# An antibody Fv against a carrier domain from Pedobacter cryoconitis

The starting design was an antibody Fv modelled against a carrier domain-containing protein from Pedobacter cryoconitis, lying across a largely helical surface and an adjoining acidic loop. All structures and binding outcomes here were estimated by computation, and none was measured.

Target: MIKTRDRVVTILNEVIESDYAELNKLEISDDEKLRAITSESMVALIFVTTLEDEFSIEFNDDEIDIAFFNSIDYLAETVDGHLNQ

Starting design: VH: EVQLVESGGGLIQPGGSLRLSCSASEFTLSNYFMTWVRQAPGKGLEWVSIILTNGRTRYADSVKGRFSISRDDSRNTLYLQMNSLRAEDTAVYYCARLHNGELDFFGALALDIWGQGTMVTVSS VL: QSALTQPPSASGSPGQSVTISCTGTRSNIGRFNFVSWYQQHPGKAPKLIISEVSKRPSGVPARFSGSKSGNRASLTVSGLQTEDEADYYCSSGEFFRSRYVFGTGTKVTVL

In silico complex, binder last:
């Protein structure tokens, strides 16, 4: 079984590979990558919509804020909150 | 010039289907998020649907399940398939390009290029 | 989801200023800088005049300005000219939830 956190990281790296590959030239953590995509609004939108489709969930607009993009663990908890509904 | 041209509108009976086309000139359609917006006669603007650069789509609640947005990258053309049409779908349909904002988180949800529209009339 | 609320009309003489309000909620106007404004002349497609609350695209005259405070955005047309007579729409949205909305529209008349 693949944990929610690992699936979120996989999706993040796939979106970066496709739509923000310059981040792969930096030696930064997954949390830092997550924060960095907020500098590109189209990349952030692609990431959120990909999460929704891959997990079959819909985020509330109130959930999609700076905290949403601050840490993988926080994001995985948010996704788990929707999956346990 | 950078241009969008809609076609495929016409008169159709309730319950019918129609497909709209939107041809893009002088830019690559698949590099942008693309939208459909409609305007009923004498009324305001209403967002209908969006397709993202990766092909994922979203719809207004009023059309979800009946309308489908798609694109053909080889023809640089956007489509809106409209099924189960109702009288309230009567409108001018515009395709529009989403401008990519650069400096603000989620700040670039502006439609910078619009077509001139195509009229859809749903009447018995 | 309700449309954003705009006054149905506004008017001014050439050279005056007109301000159009666009009232929404915390989730569609208050929290984010998604507000845009569109100008539409009769029989024509809308044209973007303000994005990201206050940014003017290239080619839009400096007499158009935008702002927001709380859940209310505003478009001001200063130095009003006859060609500014048109319908004006704000927009904003909760894009991720397919709740992109336009305002109800304001007809500006130049006297």
């Amino acid at each position: 079984m693949i944990k929610t956190r690992d699936r979120v990281v996989t999706i993040l790296n796939e979106v970066i590979e496709s739509d923000y590959a310059e981040l792969n030239k930096l030696e930064i953590s997954d949390d830092e990558k997550l924060r960095a995509i907020t500098s590109e609004s189209m990349v952030a939108l692609i990431f959120v919509t990909t999460l929704e489709d891959e997990f079959s969930i819909e985020f509330n607009d109130d959930e999609i804020d700076i905290a949403f993009f601050n840490s993988i663990d926080y994001l995985a908890e948010t996704v788990d909150g929707h999956l346990n509904q | 010039e950078v241009q969008l041209v809609e076609s495929g509108g016409g008169l159709i009976q309730p319950g019918g289907s129609l497909r709209l086309s939107c041809s893009a000139s002088e830019f690559t359609l698949s590099n942008y998020f693309m939208t459909w917006v409609r305007q009923a006669p004498g009324k305001g603007l209403e967002w209908v649907s969006i397709i993202l650069t990766n092909g994922r789509t979203r719809y207004a609640d009023s059309v979800k399940g009946r309308f489908s947005i798609s694109r053909d990258d080889s023809r640089n053309t956007l489509y809106l398939q409209m099924n189960s049409l109702r009288a309230e779908d009567t409108a001018v349909y515009y395709c529009a390009r989403l401008h990519n904002g650069e400096l603000d988180f989620f700040g670039a949800l502006a439609l910078d290029i619009w077509g001139q529209g195509t009229m859809v009339t749903v009447s018995s | 989801q309700s449309a954003l609320t705009q006054p149905p009309s506004a008017s001014g003489s050439p050279g005056q200023s007109v301000t159009i309000s666009c009232t929404g909620t915390r989730s569609n106007i208050g929290r984010f800088n998604f507000v845009s404004w569109y100008q539409q002349h009769p029989g024509k497609a809308p044209k973007l005049i303000i994005s990201e609350v206050s940014k003017r695209p290239s080619g839009v005259p400096a007499r158009f300005s935008g702002s927001k405070s709380g859940n209310r955005a505003s478009l001001t047309v200063s130095g009003l000219q006859t060609e500014d007579e048109a319908d004006y729409y704000c927009s904003s949205g909760e894009f991720f939830r397919s709740r992109y909305v336009f305002g109800t529209g304001t007809k500006v008349t130049v006297l």

Numbering is sequential along each chain; binder residues are marked VH or VL, and unmarked residues belong to the target. Hydrophobic side chains from VH CDR-H1 and VL CDR-L3 covered the helix running from M42 to V48. Around them, arginines from both chains met the acidic E52, D53, E54, E58 and D62. Each design was compared with the parent sequence, meaning the best one up to that point.

## CDR-H1, CDR-H2 and the arginine rim

The first substitution, VH L52->P, replaced a leucine resting against T49. It likely made a poorer binder than the parent sequence. The complex could not be modelled reliably; proline may have distorted CDR-H2 as well as shortening the side chain.

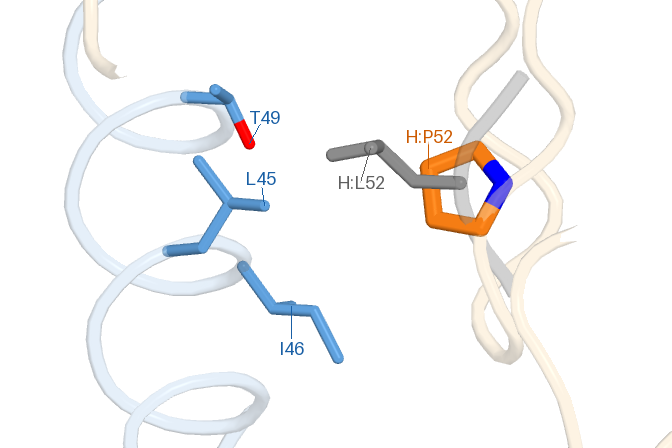
VH L52->P near target L45, I46 and T49, with the old side chain gray, the new one orange and target residues blue. In every panel, a dashed line is a polar contact in that particular model; the text counts only contacts that most of the models share.

In VH F33->N + VH L109->V, the phenylalanine had covered M42, L45 and I46, while the leucine had no consistent contact. Predicted affinity decreased. No dependable binding mode emerged. Asparagine seems a poor match for that greasy patch, though the two substitutions could not be separated.

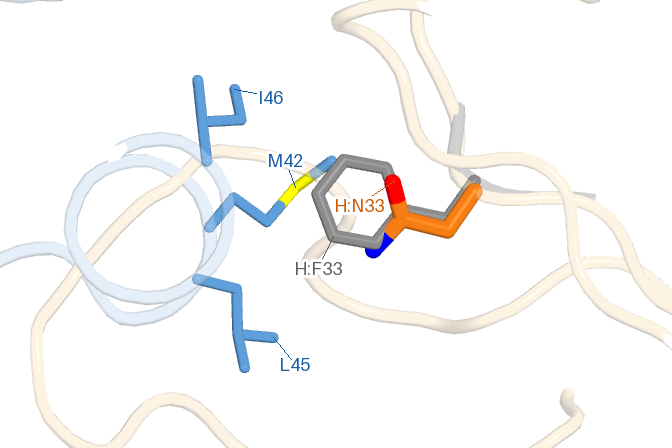
VH F33->N beside target M42, L45 and I46, with the variant superposed on the earlier design's pose.

VL R31->Y removed a salt bridge to D62 and a hydrogen bond to the D61 backbone. The prediction was neither gain nor loss, and the parent stayed. The tyrosine lay against D65 and I66 and hydrogen-bonded to the I66 backbone, while VL R97 lost its bridge to E58. New contacts apparently offset the lost charge pairs.

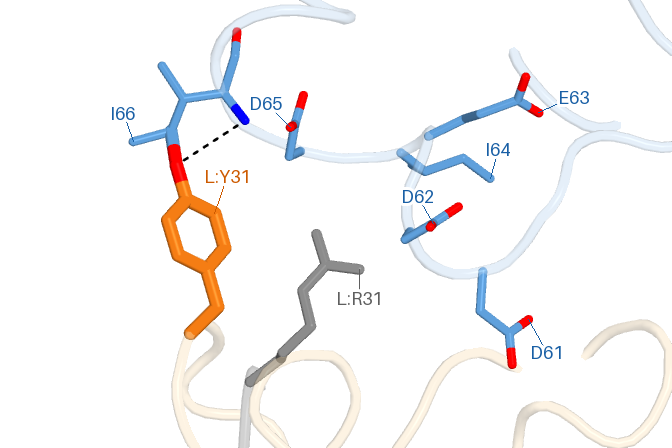
VL R31->Y with target residues D61 through I66.

VH L52->F + VL R99->N changed the leucine on T49 again, along with an arginine that had no regular partner. The pair was predicted to be detrimental to binding. Its placement was uncertain. A ring may fit this site less well than leucine, but losing a positive charge near an acidic target could also have mattered.

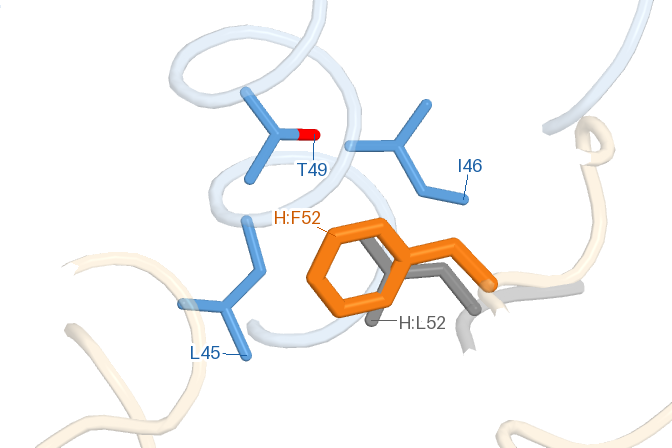
VH L52->F near target L45, I46 and T49.

VH R58->K + VL R97->Y altered two arginines, the first bridging E52 and D53, the second bridging E58 and hydrogen-bonding to the F59 backbone. Together they lowered computed affinity. The model gave no trustworthy arrangement. Lysine keeps the charge without arginine's broad hydrogen-bonding group, and tyrosine drops the charge, so either could have been responsible.

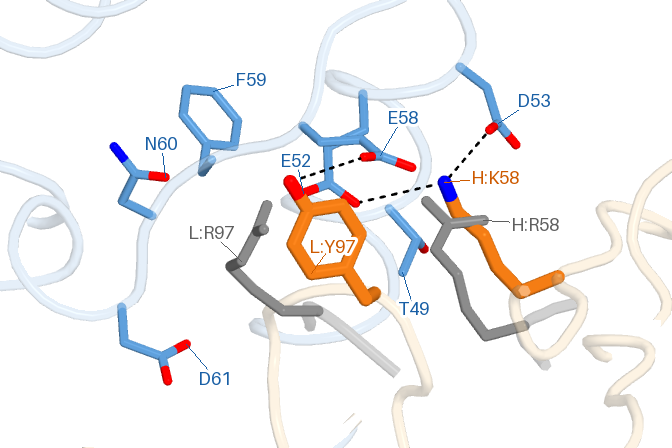
VH R58->K + VL R97->Y with target T49, E52, D53 and E58 through D61.

## Aromatic side chains across the interface

VL F32->Y added a hydroxyl to a ring that only grazed I64. This was likely a better binder, and it became the parent sequence. The tyrosine hydrogen-bonded to D61, VL R31 gained a salt bridge to the same aspartate, and VH N54 gained a hydrogen bond to T50. The hydroxyl probably suited this spot because polar partners were within reach.

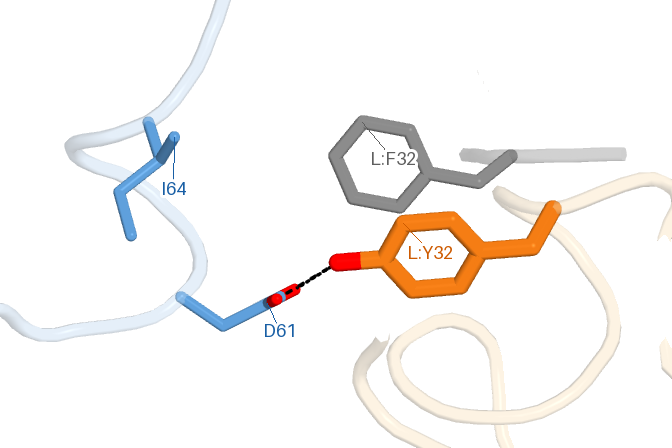
VL F32->Y beside target D61 and I64.

In VL S27->Y + VL F96->Y, the serine had just brushed D61, whereas the phenylalanine sat among A44, L45, V48, I64 and F69. Predicted affinity fell sharply. VL Y27 leaned on D61, but VL Y96 kept only I64, and contacts shifted elsewhere, with VH N54 leaving I46 and T50. A hydroxyl is costly to bury among hydrocarbons, which makes VL Y96 the likelier cause, although it was not tested alone.

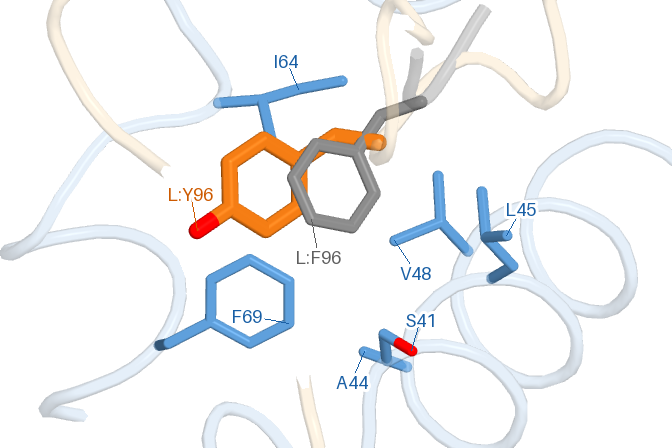
VL F96->Y with target S41, A44, L45, V48, I64 and F69.

VH F33->G + VH L98->A cut away the ring over M42, L45 and I46 and trimmed a leucine that also touched M42. The variant was expected to bind far worse and was dropped. It could not be placed with any certainty, plausibly because so much hydrophobic cover had gone from the helix.

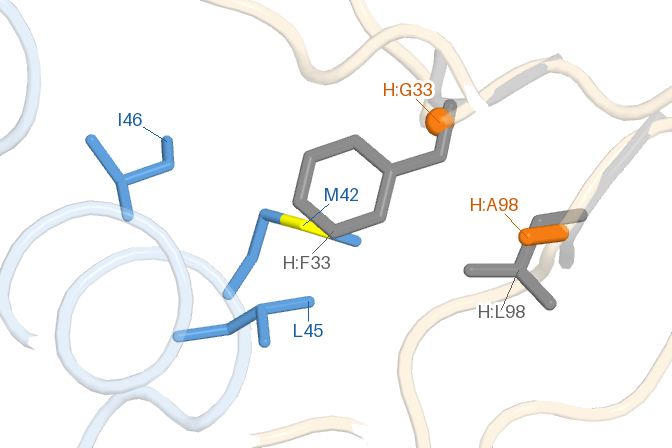
VH F33->G + VH L98->A near target M42, L45 and I46.

## The surface around S41 and L45

VH D104->G + VL F95->D replaced an aspartate at the fringe of S41 and a phenylalanine lying on S41 and L45. The pair was predicted to be strongly beneficial, and both substitutions entered the parent sequence. VH G104 made no lasting contact, and VL D95 only skimmed L45, D62 and I64. However, VH L109 now reached L45, and VL R31 moved from D61 to D62 and D65. Removing the ring may have let the interface resettle, or glycine may have relaxed CDR-H3; neither could be credited alone.

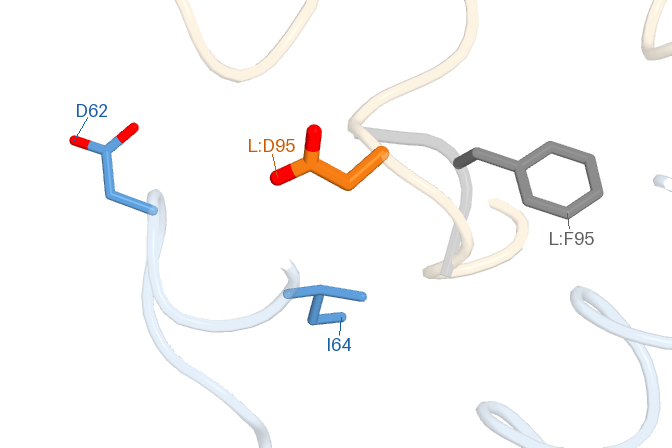
VL F95->D near target D62 and I64, with the old binder superposed on the new pose.

VL F96->M exchanged the ring that now touched S41, A44, L45, V48, I64 and F69. It lowered modelled affinity. Methionine kept much of the pocket but lost S41 and V48, suggesting that a flexible hydrophobic chain filled it less completely.

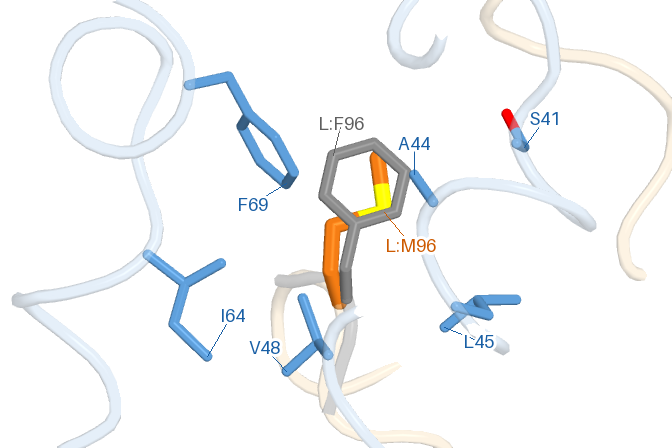
VL F96->M with target S41, A44, L45, V48, I64 and F69.

VH A108->D + VL F96->M combined that same pocket substitution with a change to an alanine marginally touching S41. This too was likely a poorer binder than the parent. The aspartate found no steady partner, and methionine again missed S41 and V48, which could account for the decline by itself.

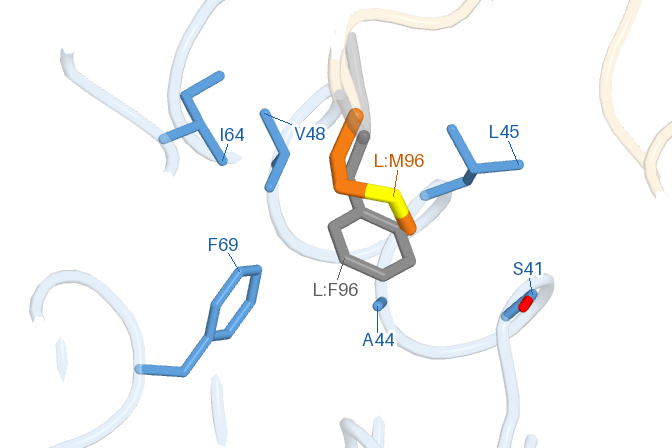
VL F96->M in the double variant, with target S41, A44, L45, V48, I64 and F69.

VL F34->Y modified another ring, one that scarcely reached S41. Predicted affinity decreased greatly. The tyrosine made no consistent contact, and VL R31 lost D65, although VH G104 gained a backbone hydrogen bond to S41 and VH F105 met F69. These shifts did not readily explain so large a loss.

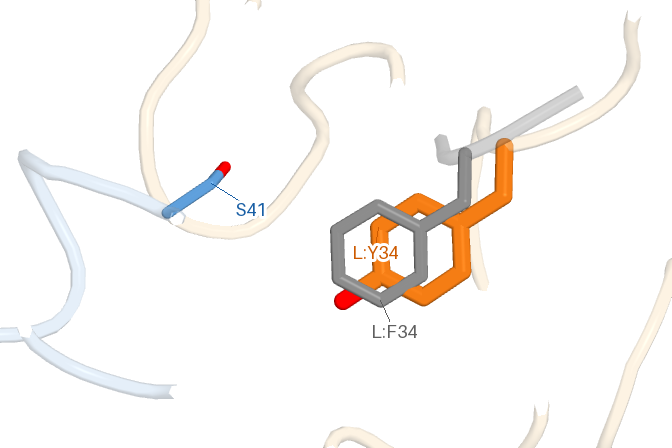
VL F34->Y beside target S41.

## CDR-H3 and CDR-H2

VH L103->G removed a side chain with no persistent target contact. The variant was computed to bind far worse and was set aside. Contacts offered no explanation, since glycine made none either; a second glycine beside VH G104 may have left the loop too flexible.

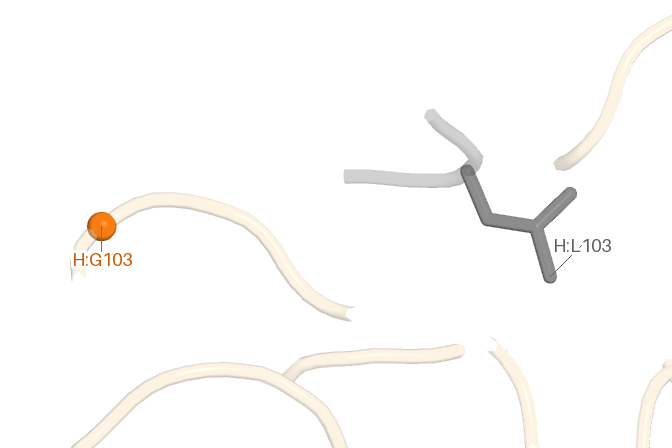
VH L103->G, with the old binder superposed on the new pose and no target residue close enough to draw.

VH A110->L enlarged another residue that stood clear of the target. It was predicted to be highly detrimental. Leucine still made no contact, while VH N100 gained a hydrogen bond to S41 and VL R31 lost D65. The extra bulk perhaps disturbed the base of CDR-H3.

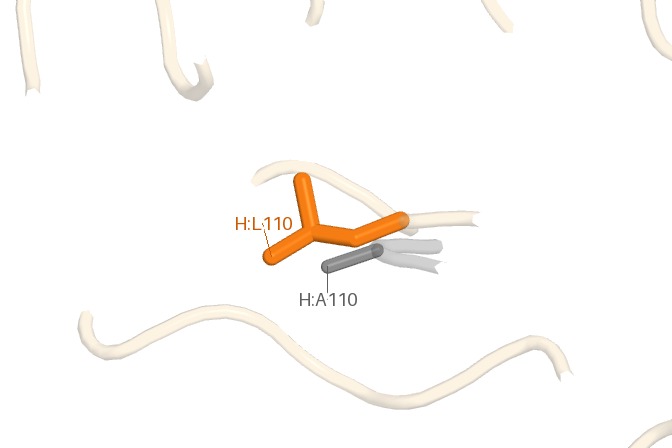
VH A110->L, with no target residue close enough to draw.

VH R58->Y replaced the arginine that bridged E52 and D53 and hydrogen-bonded to the T49 backbone. It lowered expected affinity substantially. No reliable complex was obtained. Tyrosine cannot form those salt bridges, so their loss was the probable cause.

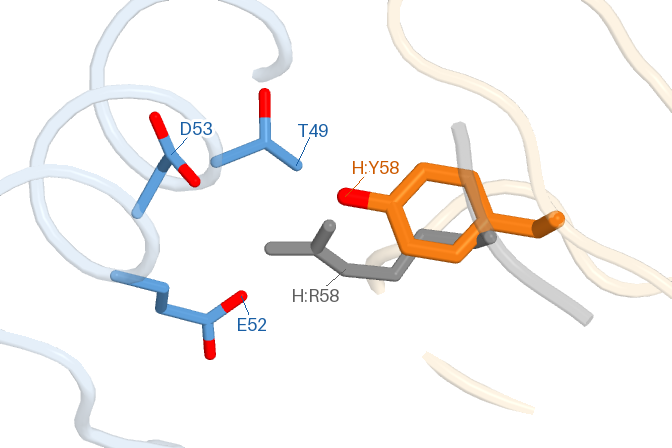
VH R58->Y with target T49, E52 and D53.

## The final complex and what the target favors

The best design overall carried VL F32->Y + VH D104->G + VL F95->D. It was predicted to bind far better than the start, with moderate confidence in the modelled interface.

Final design: VH: EVQLVESGGGLIQPGGSLRLSCSASEFTLSNYFMTWVRQAPGKGLEWVSIILTNGRTRYADSVKGRFSISRDDSRNTLYLQMNSLRAEDTAVYYCARLHNGELGFFGALALDIWGQGTMVTVSS VL: QSALTQPPSASGSPGQSVTISCTGTRSNIGRYNFVSWYQQHPGKAPKLIISEVSKRPSGVPARFSGSKSGNRASLTVSGLQTEDEADYYCSSGEDFRSRYVFGTGTKVTVL

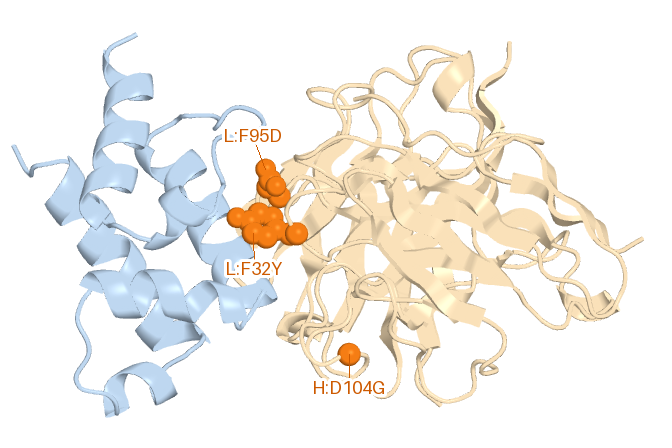
The final complex, with the target pale blue, the binder pale orange and the side chains that differ from the start as orange spheres.

The predictions favored a hydrophobic center ringed by positive charge. Phenylalanine suited the pocket formed by A44, L45, V48, I64 and F69 at VL 96, and VH F33 and VH L52 covered the helix from M42 to T49. At the acidic rim, VH R56 and VH R58 engaged E52, D53 and E54, with VL R97 and VL R99 adding salt bridges. VL 31 accepted arginine or tyrosine. Tyrosine was preferred at VL 32, where it finally hydrogen-bonded to the I64 backbone, and VH G104 and VL D95 were favored as a pair.

The models argued against shrinking the central hydrophobic residues or making them polar, against proline at VH 52, and against replacing VH R58. They also favored keeping VL F34, VH L103 and VH A110, where substitutions carried large predicted costs despite little or no direct contact with the target.